# Supplementary Note: Sequential Mutants of a Nanobody Against a PqqD Family Protein

Target, PqqD family protein from Clostridiales bacterium: MKIKKGFVLRKVGGENIVVPVGEMSKSFHGMIKLNETGGFLWNFFLKEQSEEEAVAALLGEYEVSREEAERDVERFAEILRSNAFAE

Starting nanobody, numbered like the target sequentially along the chain shown: DVQLVESGGGVVQPGGSLRLSCVASGYISDFFLVGWYRQAPGKEREKVAHITLRLAEIYADSAKGRFTISRDESKNTVYLQMNSLRPEDTAAYYCRAIDEDDRPDYWGQGTLVTVSS

A model of the two together, with the target as the first chain:
Amino acid sequence: MKIKKGFVLRKVGGENIVVPVGEMSKSFHGMIKLNETGGFLWNFFLKEQSEEEAVAALLGEYEVSREEAERDVERFAEILRSNAFAE
Amino acid sequence: DVQLVESGGGVVQPGGSLRLSCVASGYISDFFLVGWYRQAPGKEREKVAHITLRLAEIYADSAKGRFTISRDESKNTVYLQMNSLRPEDTAAYYCRAIDEDDRPDYWGQGTLVTVSS
């Protein structure tokens, strides 16, 4: 799973904001507000990664249970798929 | 089965505010991706805002800066706070939920929002 080109992530007021740019702005007309975990996963999936690799990355970065990490990765992946943000 | 019931629609003046509620009844998992859609007469249904538990809020350009989606897990309720309303926001507003496990689409019956002077 890899996030498509054409997004910019910026921290604004302590929040992670993702907006489309370039060609992506023609197909997605909106913005995405991510919490800390969502911002981490966004950056992680800028390269081709598996969901299991993302779970391992969360476990290595945060004090979370495997169950919580798996849940967060599943939800994040569904965001990418249901909005066509991933290749 | 999950049932979604919207409320909070009504008639308001331009610049006014409304808060829509979507209450889920039945058994709902934490995996639900929940959002608001709207459909004006003669137009296609469009996304307004979506939320997942703790990770993301996604807003259409038409909504950003004016609308805020939120969730109260203890009440199985998703809200859409709509501020600075304009006549072009007039539409039927629908709640939608997607259960990741089985991936069924659940839709409410809608609540009407009319913005006119």

Every structure and every binding effect described here is a computer prediction, not a laboratory measurement.

## 1. Mutant 1: L33M and L53P

The first mutations are L33M in CDR1 and L53P in CDR2. The starting design, which serves as the first incumbent, has no reliable predicted placement on the target, so the contacts of Leu33 and Leu53 are unknown.

Under L33M and L53P, the affinity of this binder is predicted to move upward by a large margin, and the mutant becomes the incumbent. Met33 has no lasting contact with the target, while Pro53 lightly meets the target's Arg75. Proline does stiffen a loop, but these contacts are too slight to explain the gain.

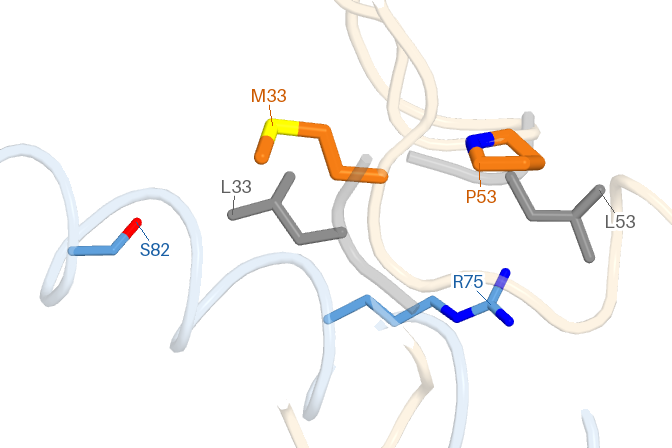
Mutations L33M and L53P near target residues Arg75 and Ser82, with the old side chains in gray, the new ones in orange and the target's residues in blue. Dashes in these pictures mark polar contacts in a single prediction; a bond that most other predictions lack is treated as absent in the text.

## 2. Mutant 2: D30T, R54L and A56V

This mutant combines D30T in CDR1 with R54L and A56V in CDR2. In the incumbent, Asp30 forms a salt bridge with the target's Arg71. Arg54 forms another with the target's Asp72, and its backbone hydrogen-bonds to Asn35. Ala56 makes light contact with the target's Ile32, Lys33, Leu34 and Ile79.

Computationally, the binder carrying D30T, R54L and A56V binds far less favorably than the incumbent, which stays in place. The model no longer finds a dependable pose. Losing two charge pairs at once is a plausible cause, though the three mutations are not separated.

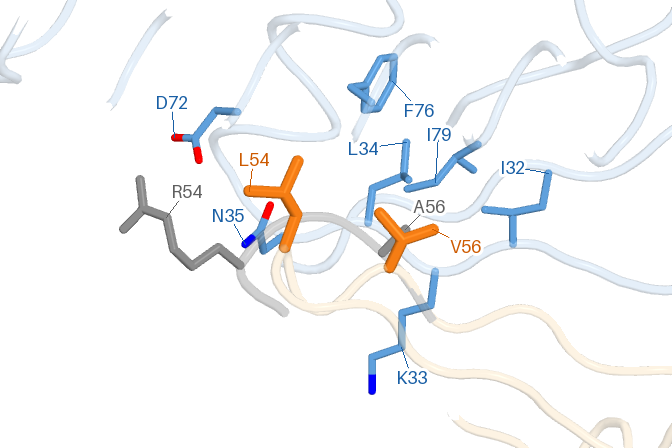
Mutations R54L and A56V near target residues Ile32, Lys33, Leu34, Asn35, Asp72, Phe76 and Ile79.

## 3. Mutant 3: R54L and L55N

Two neighbors in CDR2 change: R54L and L55N. Arg54 has the Asp72 salt bridge and the backbone hydrogen bond to Asn35 described above. Leu55 shares a backbone-to-backbone hydrogen bond with Asn35, and its side chain lies against the target's Thr37, Asp72, Arg75, Phe76 and Ile79.

Computed for R54L with L55N: much weaker predicted binding to the target. The incumbent stays, and the mutant has no trustworthy pose. Asparagine is smaller and more polar than leucine, so it probably replaces the nonpolar contact poorly here, but the Arg54 charge is lost too.

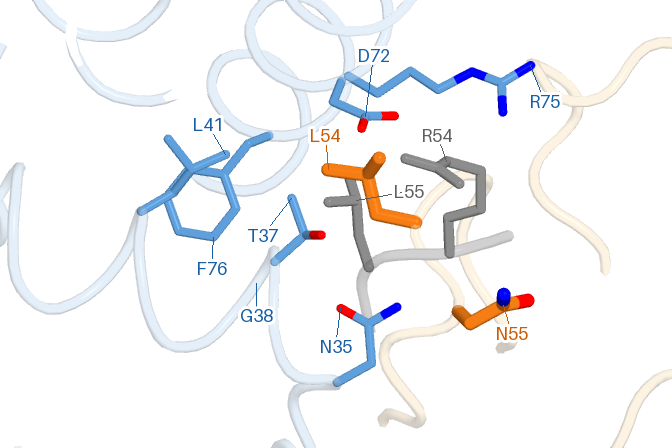
Mutations R54L and L55N, laid onto the earlier design's pose, near target residues Asn35, Asp72, Arg75 and Phe76.

## 4. Mutant 4: T52F and A56V

Both mutations, T52F and A56V, are in CDR2. Thr52 rests against the target's Arg75 and Ile79, and Ala56 has only its light contacts with Ile32, Lys33, Leu34 and Ile79.

In our computational screen, T52F with A56V is predicted to strengthen binding, and the mutant becomes the incumbent. Phe52 now sits against Ile79, and Val56 against Ile32 and Ile79. Some contacts disappear: the backbone hydrogen bonds of Ser29 to Arg75 and of Arg54 to Asn35, and the contact of Ile58 with Ile32. Larger nonpolar side chains beside Ile79 probably compensate.

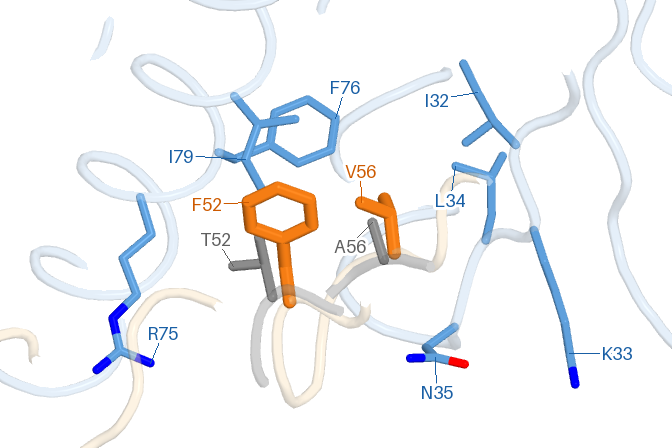
Mutations T52F and A56V near target residues Ile32, Leu34, Arg75, Phe76 and Ile79.

## 5. Mutant 5: F31Q, E57L and Y59F

The mutations are F31Q in CDR1 and E57L and Y59F in CDR2. Phe31 lightly touches the target's Arg75. Glu57 pairs with the target's Lys33 through a backbone-to-backbone hydrogen bond, side-chain contact and a salt bridge. Tyr59 has a backbone-to-backbone hydrogen bond with Met31 and also lies against it.

With F31Q, E57L and Y59F, the binder likely ranks far below the incumbent, which is retained. No credible pose remains. E57L removes the negative charge facing Lys33, a likely contributor, although the other two mutations may matter as well.

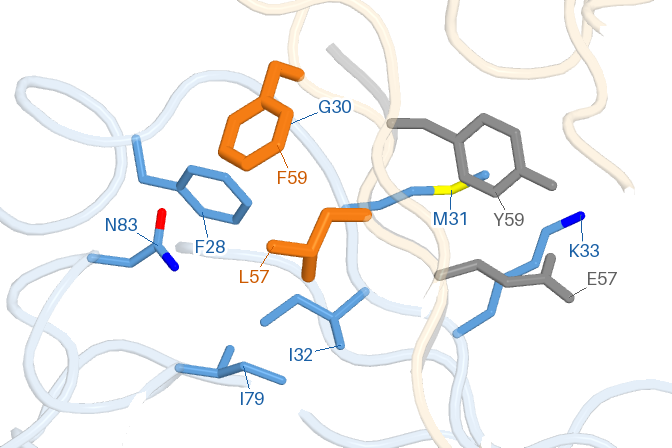
Mutations E57L and Y59F near target residues Met31, Ile32, Lys33 and Ile79.

## 6. Mutant 6: F52M and V56W

F52M and V56W revisit two CDR2 positions. Phe52 sits against the target's Ile79, and Val56 against Ile32 and Ile79.

Under F52M and V56W, the affinity of this binder is predicted to move sharply downward, and the incumbent stays. Yet Met52 reaches Arg75 and Ile79, while Trp56 touches Ile32, Leu34, Trp42, Phe76, Ile79 and Leu80. The binder's Phe32 loses Glu78 and Ile79, and its Leu55 loses Ile79. The contact count alone does not explain the result; tryptophan's bulk may disturb its neighbors.

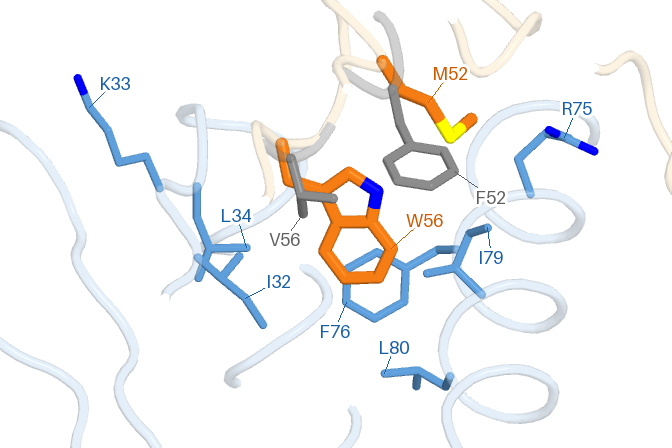
Mutations F52M and V56W near target residues Ile32, Leu34, Phe76, Ile79 and Leu80.

## 7. Mutant 7: D30T, D99A and D102T

D30T in CDR1 joins D99A and D102T in CDR3. Asp30 forms salt bridges with the target's Arg71 and Arg75; Asp99 and Asp102 have no lasting target contact.

Computationally, the binder carrying D30T, D99A and D102T binds about as well as the incumbent, which is kept. Thr30 now hydrogen-bonds to Arg75 through its backbone, and Ala99 and Thr102 remain without steady contact. The Asp30 charge may therefore be dispensable here, unless the CDR3 mutations offset its loss.

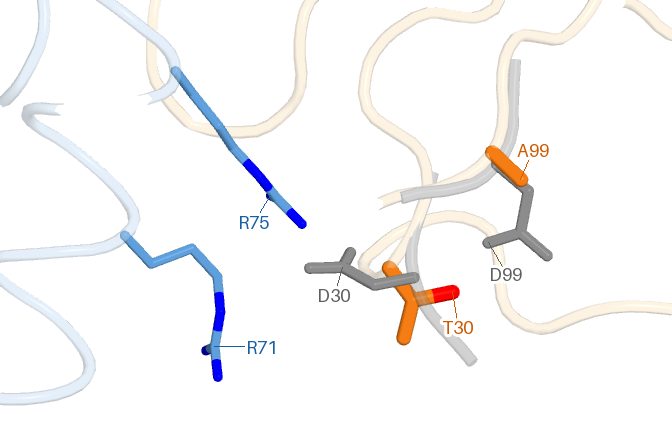
Mutations D30T and D99A near target residues Arg71 and Arg75.

## 8. Mutant 8: R54L and D99A

The mutations are R54L in CDR2 and D99A in CDR3. Arg54 has its salt bridge with the target's Asp72, and Asp99 has no steady contact.

Computed for R54L with D99A: essentially unaltered predicted binding, so the incumbent stays. Leu54 lies against Asp72 and Phe76, and its backbone hydrogen-bonds to Asn35. Ala99 remains without contact. Nearby, Leu55 loses its backbone hydrogen bond with Asn35 and its contact with Thr37, while Val56 gains Leu34. Nonpolar contact with Phe76 may make up for the lost charge pair.

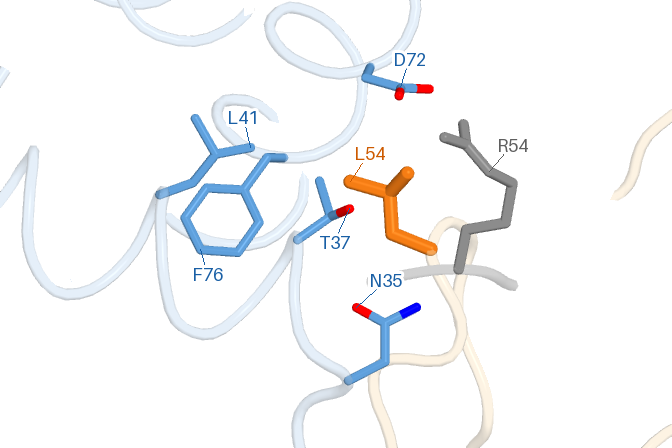
Mutation R54L near target residues Asn35, Asp72 and Phe76.

## 9. Mutant 9: D30R and L55E

D30R reverses a charge in CDR1, and L55E introduces one in CDR2. Asp30 forms salt bridges with the target's Arg71 and Arg75. Leu55 has its backbone pairing with Asn35 and a broad contact with Thr37, Asp72, Arg75, Phe76 and Ile79.

In our computational screen, D30R with L55E is predicted to leave binding about unchanged, and the incumbent is retained. Arg30 finds no steady partner, and Glu55 only grazes Lys33 and Asn35. Glutamate's negative charge near Lys33 may help offset the losses, as may the regained backbone hydrogen bond from Arg54 to Asn35.

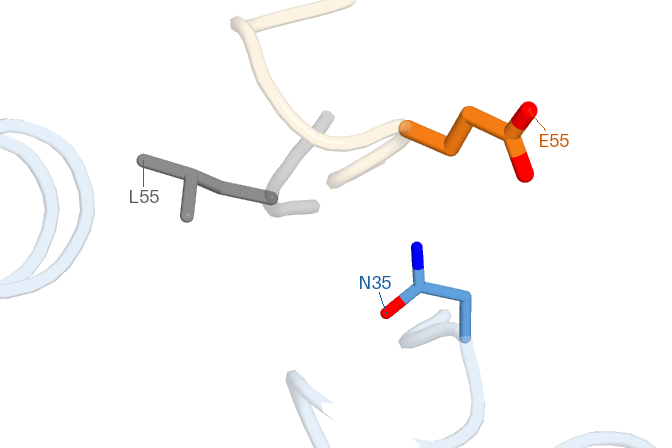
Mutation L55E near target residue Asn35, with the old binder laid onto the new pose.

## 10. Mutant 10: P53V, Y59Q and E100D

P53V and Y59Q are in CDR2, and E100D is in CDR3. Pro53 lightly touches the target's Arg75, Tyr59 has its backbone pairing and side-chain contact with Met31, and Glu100 forms a salt bridge with Arg75.

With P53V, Y59Q and E100D, the binder likely ranks far below the incumbent, which stays. The model gives no pose worth interpreting. Glutamine lacks tyrosine's aromatic ring, and aspartate is shorter than glutamate; either change could contribute, and nothing here separates them.

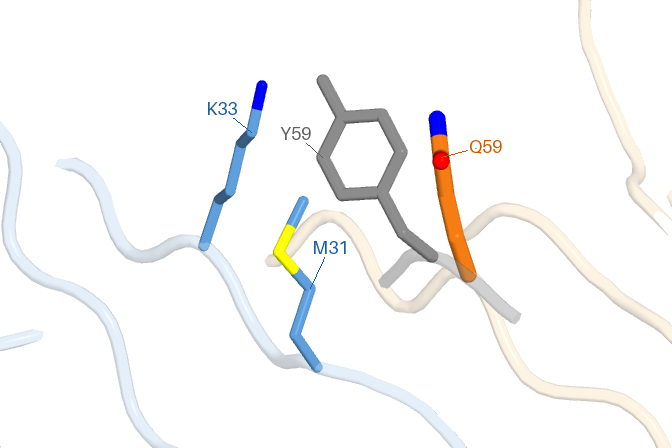
Mutation Y59Q near target residues Met31 and Lys33.

## 11. Mutant 11: R54Q and I58L

Both mutations, R54Q and I58L, are in CDR2. Arg54 forms the salt bridge with the target's Asp72, and Ile58 lies against Phe28.

Under R54Q and I58L, the affinity of this binder is predicted to move far downward, leaving the incumbent in place. Gln54 keeps only a backbone hydrogen bond to Asn35, while Leu58 shifts to Ile32 and Phe85. Elsewhere, Arg103 gains a salt bridge with Glu78, but Leu55 loses Asp72. Glutamine offers neither arginine's charge nor a nonpolar surface, which may explain part of the loss.

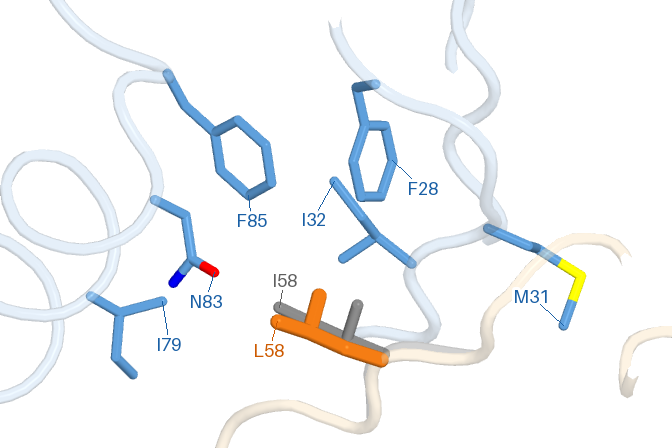
Mutation I58L near target residues Phe28, Ile32 and Phe85.

## 12. Mutant 12: F52I and L55F

In CDR2, F52I removes an aromatic ring and L55F adds one. Phe52 sits against the target's Ile79; Leu55 has its backbone pairing with Asn35 and its contacts with Thr37, Asp72, Arg75, Phe76 and Ile79.

Computationally, the binder carrying F52I and L55F binds far less favorably than the incumbent, which remains. No dependable pose emerges. Both side chains stay nonpolar, so size and shape are the likelier problem, but which position is responsible is unclear.

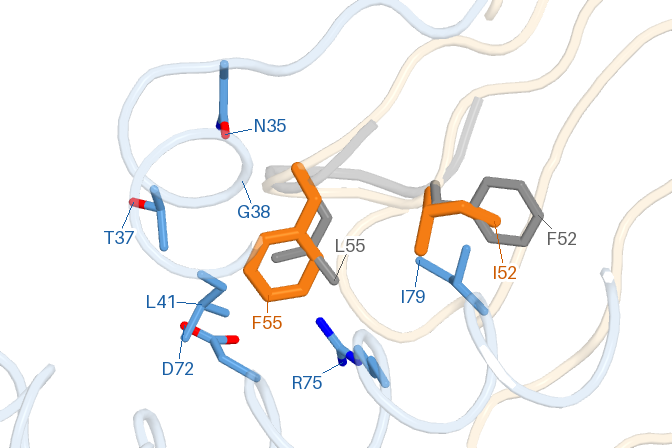
Mutations F52I and L55F near target residues Asn35, Thr37, Asp72, Arg75 and Ile79.

## 13. Mutant 13: D30E and I58F

D30E lengthens an acidic side chain in CDR1, and I58F places a ring in CDR2. Asp30 has salt bridges with the target's Arg71 and Arg75, and Ile58 lies against Phe28.

Computed for D30E with I58F: far weaker predicted binding, so the incumbent stays. Glu30 merely brushes Arg75, while Phe58 contacts Phe28 and Gly30. Since losing the charge at position 30 was tolerated in mutant 7, the bulk of Phe58 is the likelier problem, though this is not isolated.

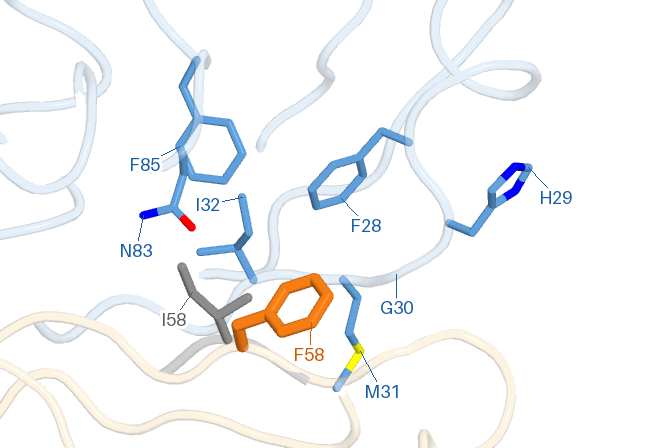
Mutation I58F near target residues Phe28, Gly30, Ile32 and Phe85.

## 14. Mutant 14: V34M, R54L and L55N

V34M in CDR1 accompanies R54L and L55N in CDR2. Val34 has no steady target contact. Arg54 forms its salt bridge with the target's Asp72, and Leu55 has its backbone pairing with Asn35 and broad side-chain contact.

In our computational screen, V34M, R54L and L55N together are predicted to strengthen binding, and the mutant becomes the incumbent. Met34 still touches nothing steadily. Leu54 lies against Asp72 and Phe76, with a backbone hydrogen bond to Asn35; Asn55 only skims Lys33 and Asn35. Val56 gains Leu34 but loses Ile32. Leucine's nonpolar contact with Phe76 probably helps. The R54L and L55N pair fails in mutant 3, so its effect seems to depend on the surrounding sequence.

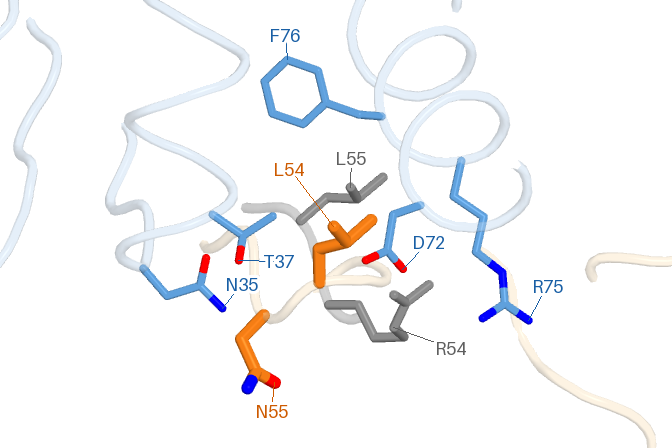
Mutations R54L and L55N near target residues Asn35, Asp72 and Phe76, with the old binder laid onto the new pose.

## 15. Mutant 15: V56P, Y59F and R103K

V56P and Y59F are in CDR2, and R103K is in CDR3. Val56 sits against the target's Leu34, Phe76 and Ile79. Tyr59 pairs with Met31, and Arg103 contacts Glu78 and forms a salt bridge with it.

With V56P, Y59F and R103K, the binder likely ranks far below the incumbent, which is kept. The predicted pose is lost. Lysine preserves the positive charge, so charge alone is an unlikely cause; proline's rigidity is one candidate among the three mutations.

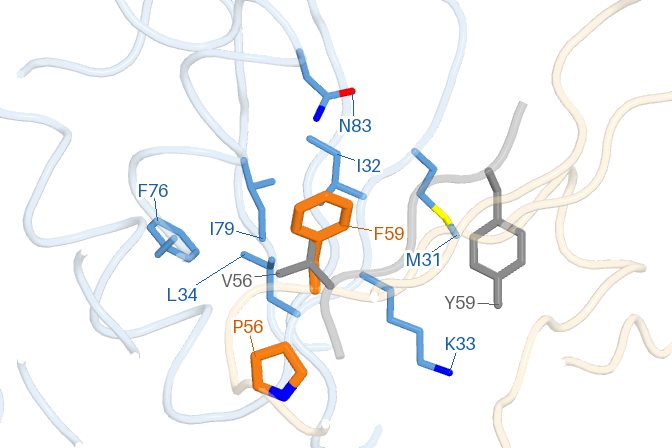
Mutations V56P and Y59F, laid onto the earlier design's pose, near target residues Met31, Lys33, Leu34, Phe76 and Ile79.

## 16. Mutant 16: L54H and Y59W

Both mutations, L54H and Y59W, are in CDR2. Leu54 lies against the target's Asp72 and Phe76, and its backbone hydrogen-bonds to Asn35. Tyr59 has its backbone pairing and side-chain contact with Met31.

Under L54H and Y59W, the affinity of this binder is predicted to move strongly downward, and the incumbent stays. His54 hydrogen-bonds to Asp72 but gives up Phe76 and Asn35. Trp59 keeps the Met31 pairing and adds contact with Lys33. Histidine's polarity suits Phe76 less well than leucine, a possible cause alongside tryptophan's greater size.

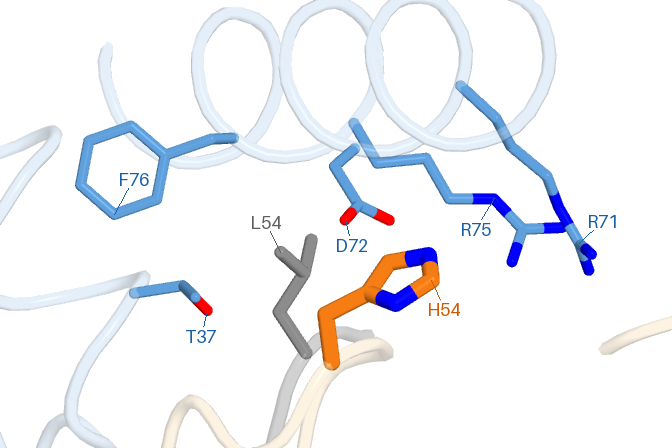
Mutation L54H near target residues Asp72, Arg75 and Phe76.

## 17. Mutant 17: F32A and N55D

F32A trims CDR1, and N55D adds a charge in CDR2. Phe32 lies against the target's Glu78, Ile79 and Ser82; Asn55 lightly touches Lys33 and Asn35.

Computationally, the binder carrying F32A and N55D binds comparably to the incumbent, which is retained. Ala32 has no steady contact, while Asp55 keeps the same light ones. Either Phe32 contributes little, or aspartate's negative charge near Lys33 offsets its loss.

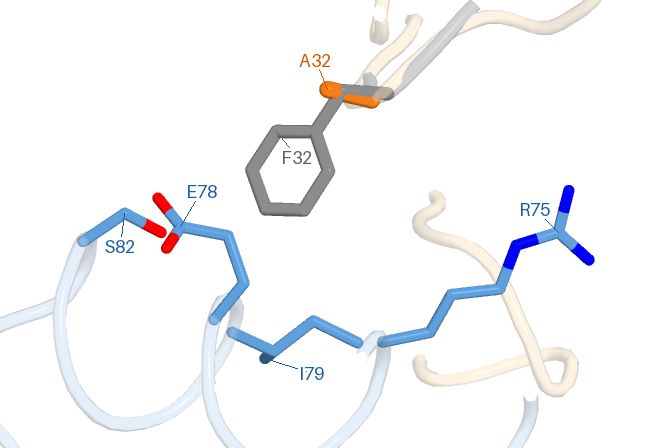
Mutation F32A near target residues Glu78, Ile79 and Ser82.

## 18. Mutant 18: I58L and Y59Q

I58L and Y59Q are adjacent in CDR2. Ile58 lies against the target's Phe28, Ile32 and Phe85, and Tyr59 pairs with and rests against Met31.

Computed for I58L with Y59Q: weaker predicted binding to the target, so the incumbent stays. Leu58 and Gln59 retain all the listed contacts of their predecessors, so those contacts do not explain the loss. The missing aromatic ring at position 59 is one possibility.

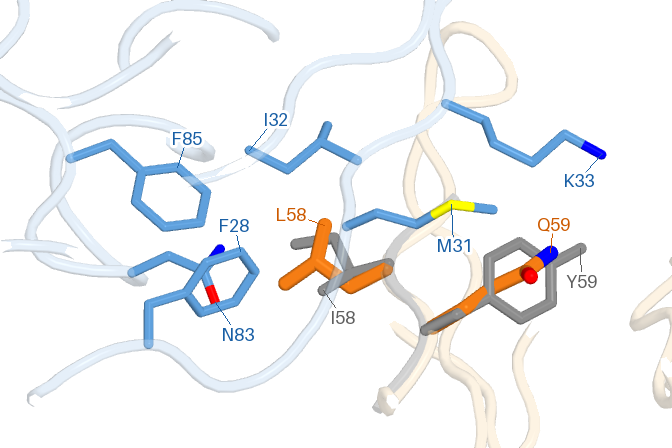
Mutations I58L and Y59Q near target residues Phe28, Met31, Ile32 and Phe85.

## The best design

Mutant 14 is the best overall, predicted to bind far better than the starting design. It carries L33M, V34M, T52F, L53P, R54L, L55N and A56V.

Final sequence: DVQLVESGGGVVQPGGSLRLSCVASGYISDFFMMGWYRQAPGKEREKVAHIFPLNVEIYADSAKGRFTISRDESKNTVYLQMNSLRPEDTAAYYCRAIDEDDRPDYWGQGTLVTVSS

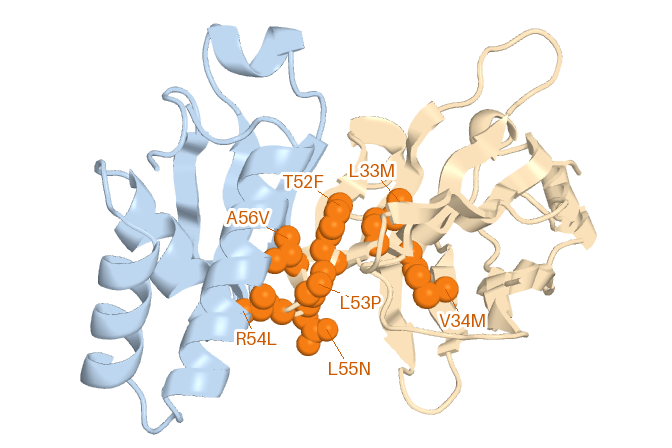
The whole final complex, with the target in pale blue, the binder in pale orange and the side chains that differ from the start as orange spheres.

## What this target wants from a binder

The predictions favor a CDR2 that runs along the target's strand from Gly30 to Leu34 and also reaches the helix bearing Asp72, Phe76 and Ile79.

The helix side favors nonpolar side chains of fitted size. Phe52 and Val56 arrive together in a gain, while Met or Ile at 52, and Trp or Pro at 56, appear only in losing combinations. At 54, leucine is favored once Phe52 and Val56 are present; Gln and His accompany losses. Position 55 accepts Asn, and Asp or Glu in neutral pairs, near Lys33.

Along the strand, the predictions favor keeping Glu57 opposite Lys33, Ile58 against Phe28, Ile32 and Phe85, and Tyr59 beside Met31. Every replacement tried at these three positions accompanies a loss, though never alone. Glu100 and Arg103, which face Arg75 and Glu78, are also best kept, on similarly entangled evidence.

CDR1 looks more forgiving: Thr or Arg at 30 and Ala at 32 each appear in a neutral combination. What to avoid is oversized rings at 56 or 58, polar replacements for Leu54, and several simultaneous changes to the strand-facing residues. Context matters too, since R54L with L55N fails in one background and belongs to a gain in another.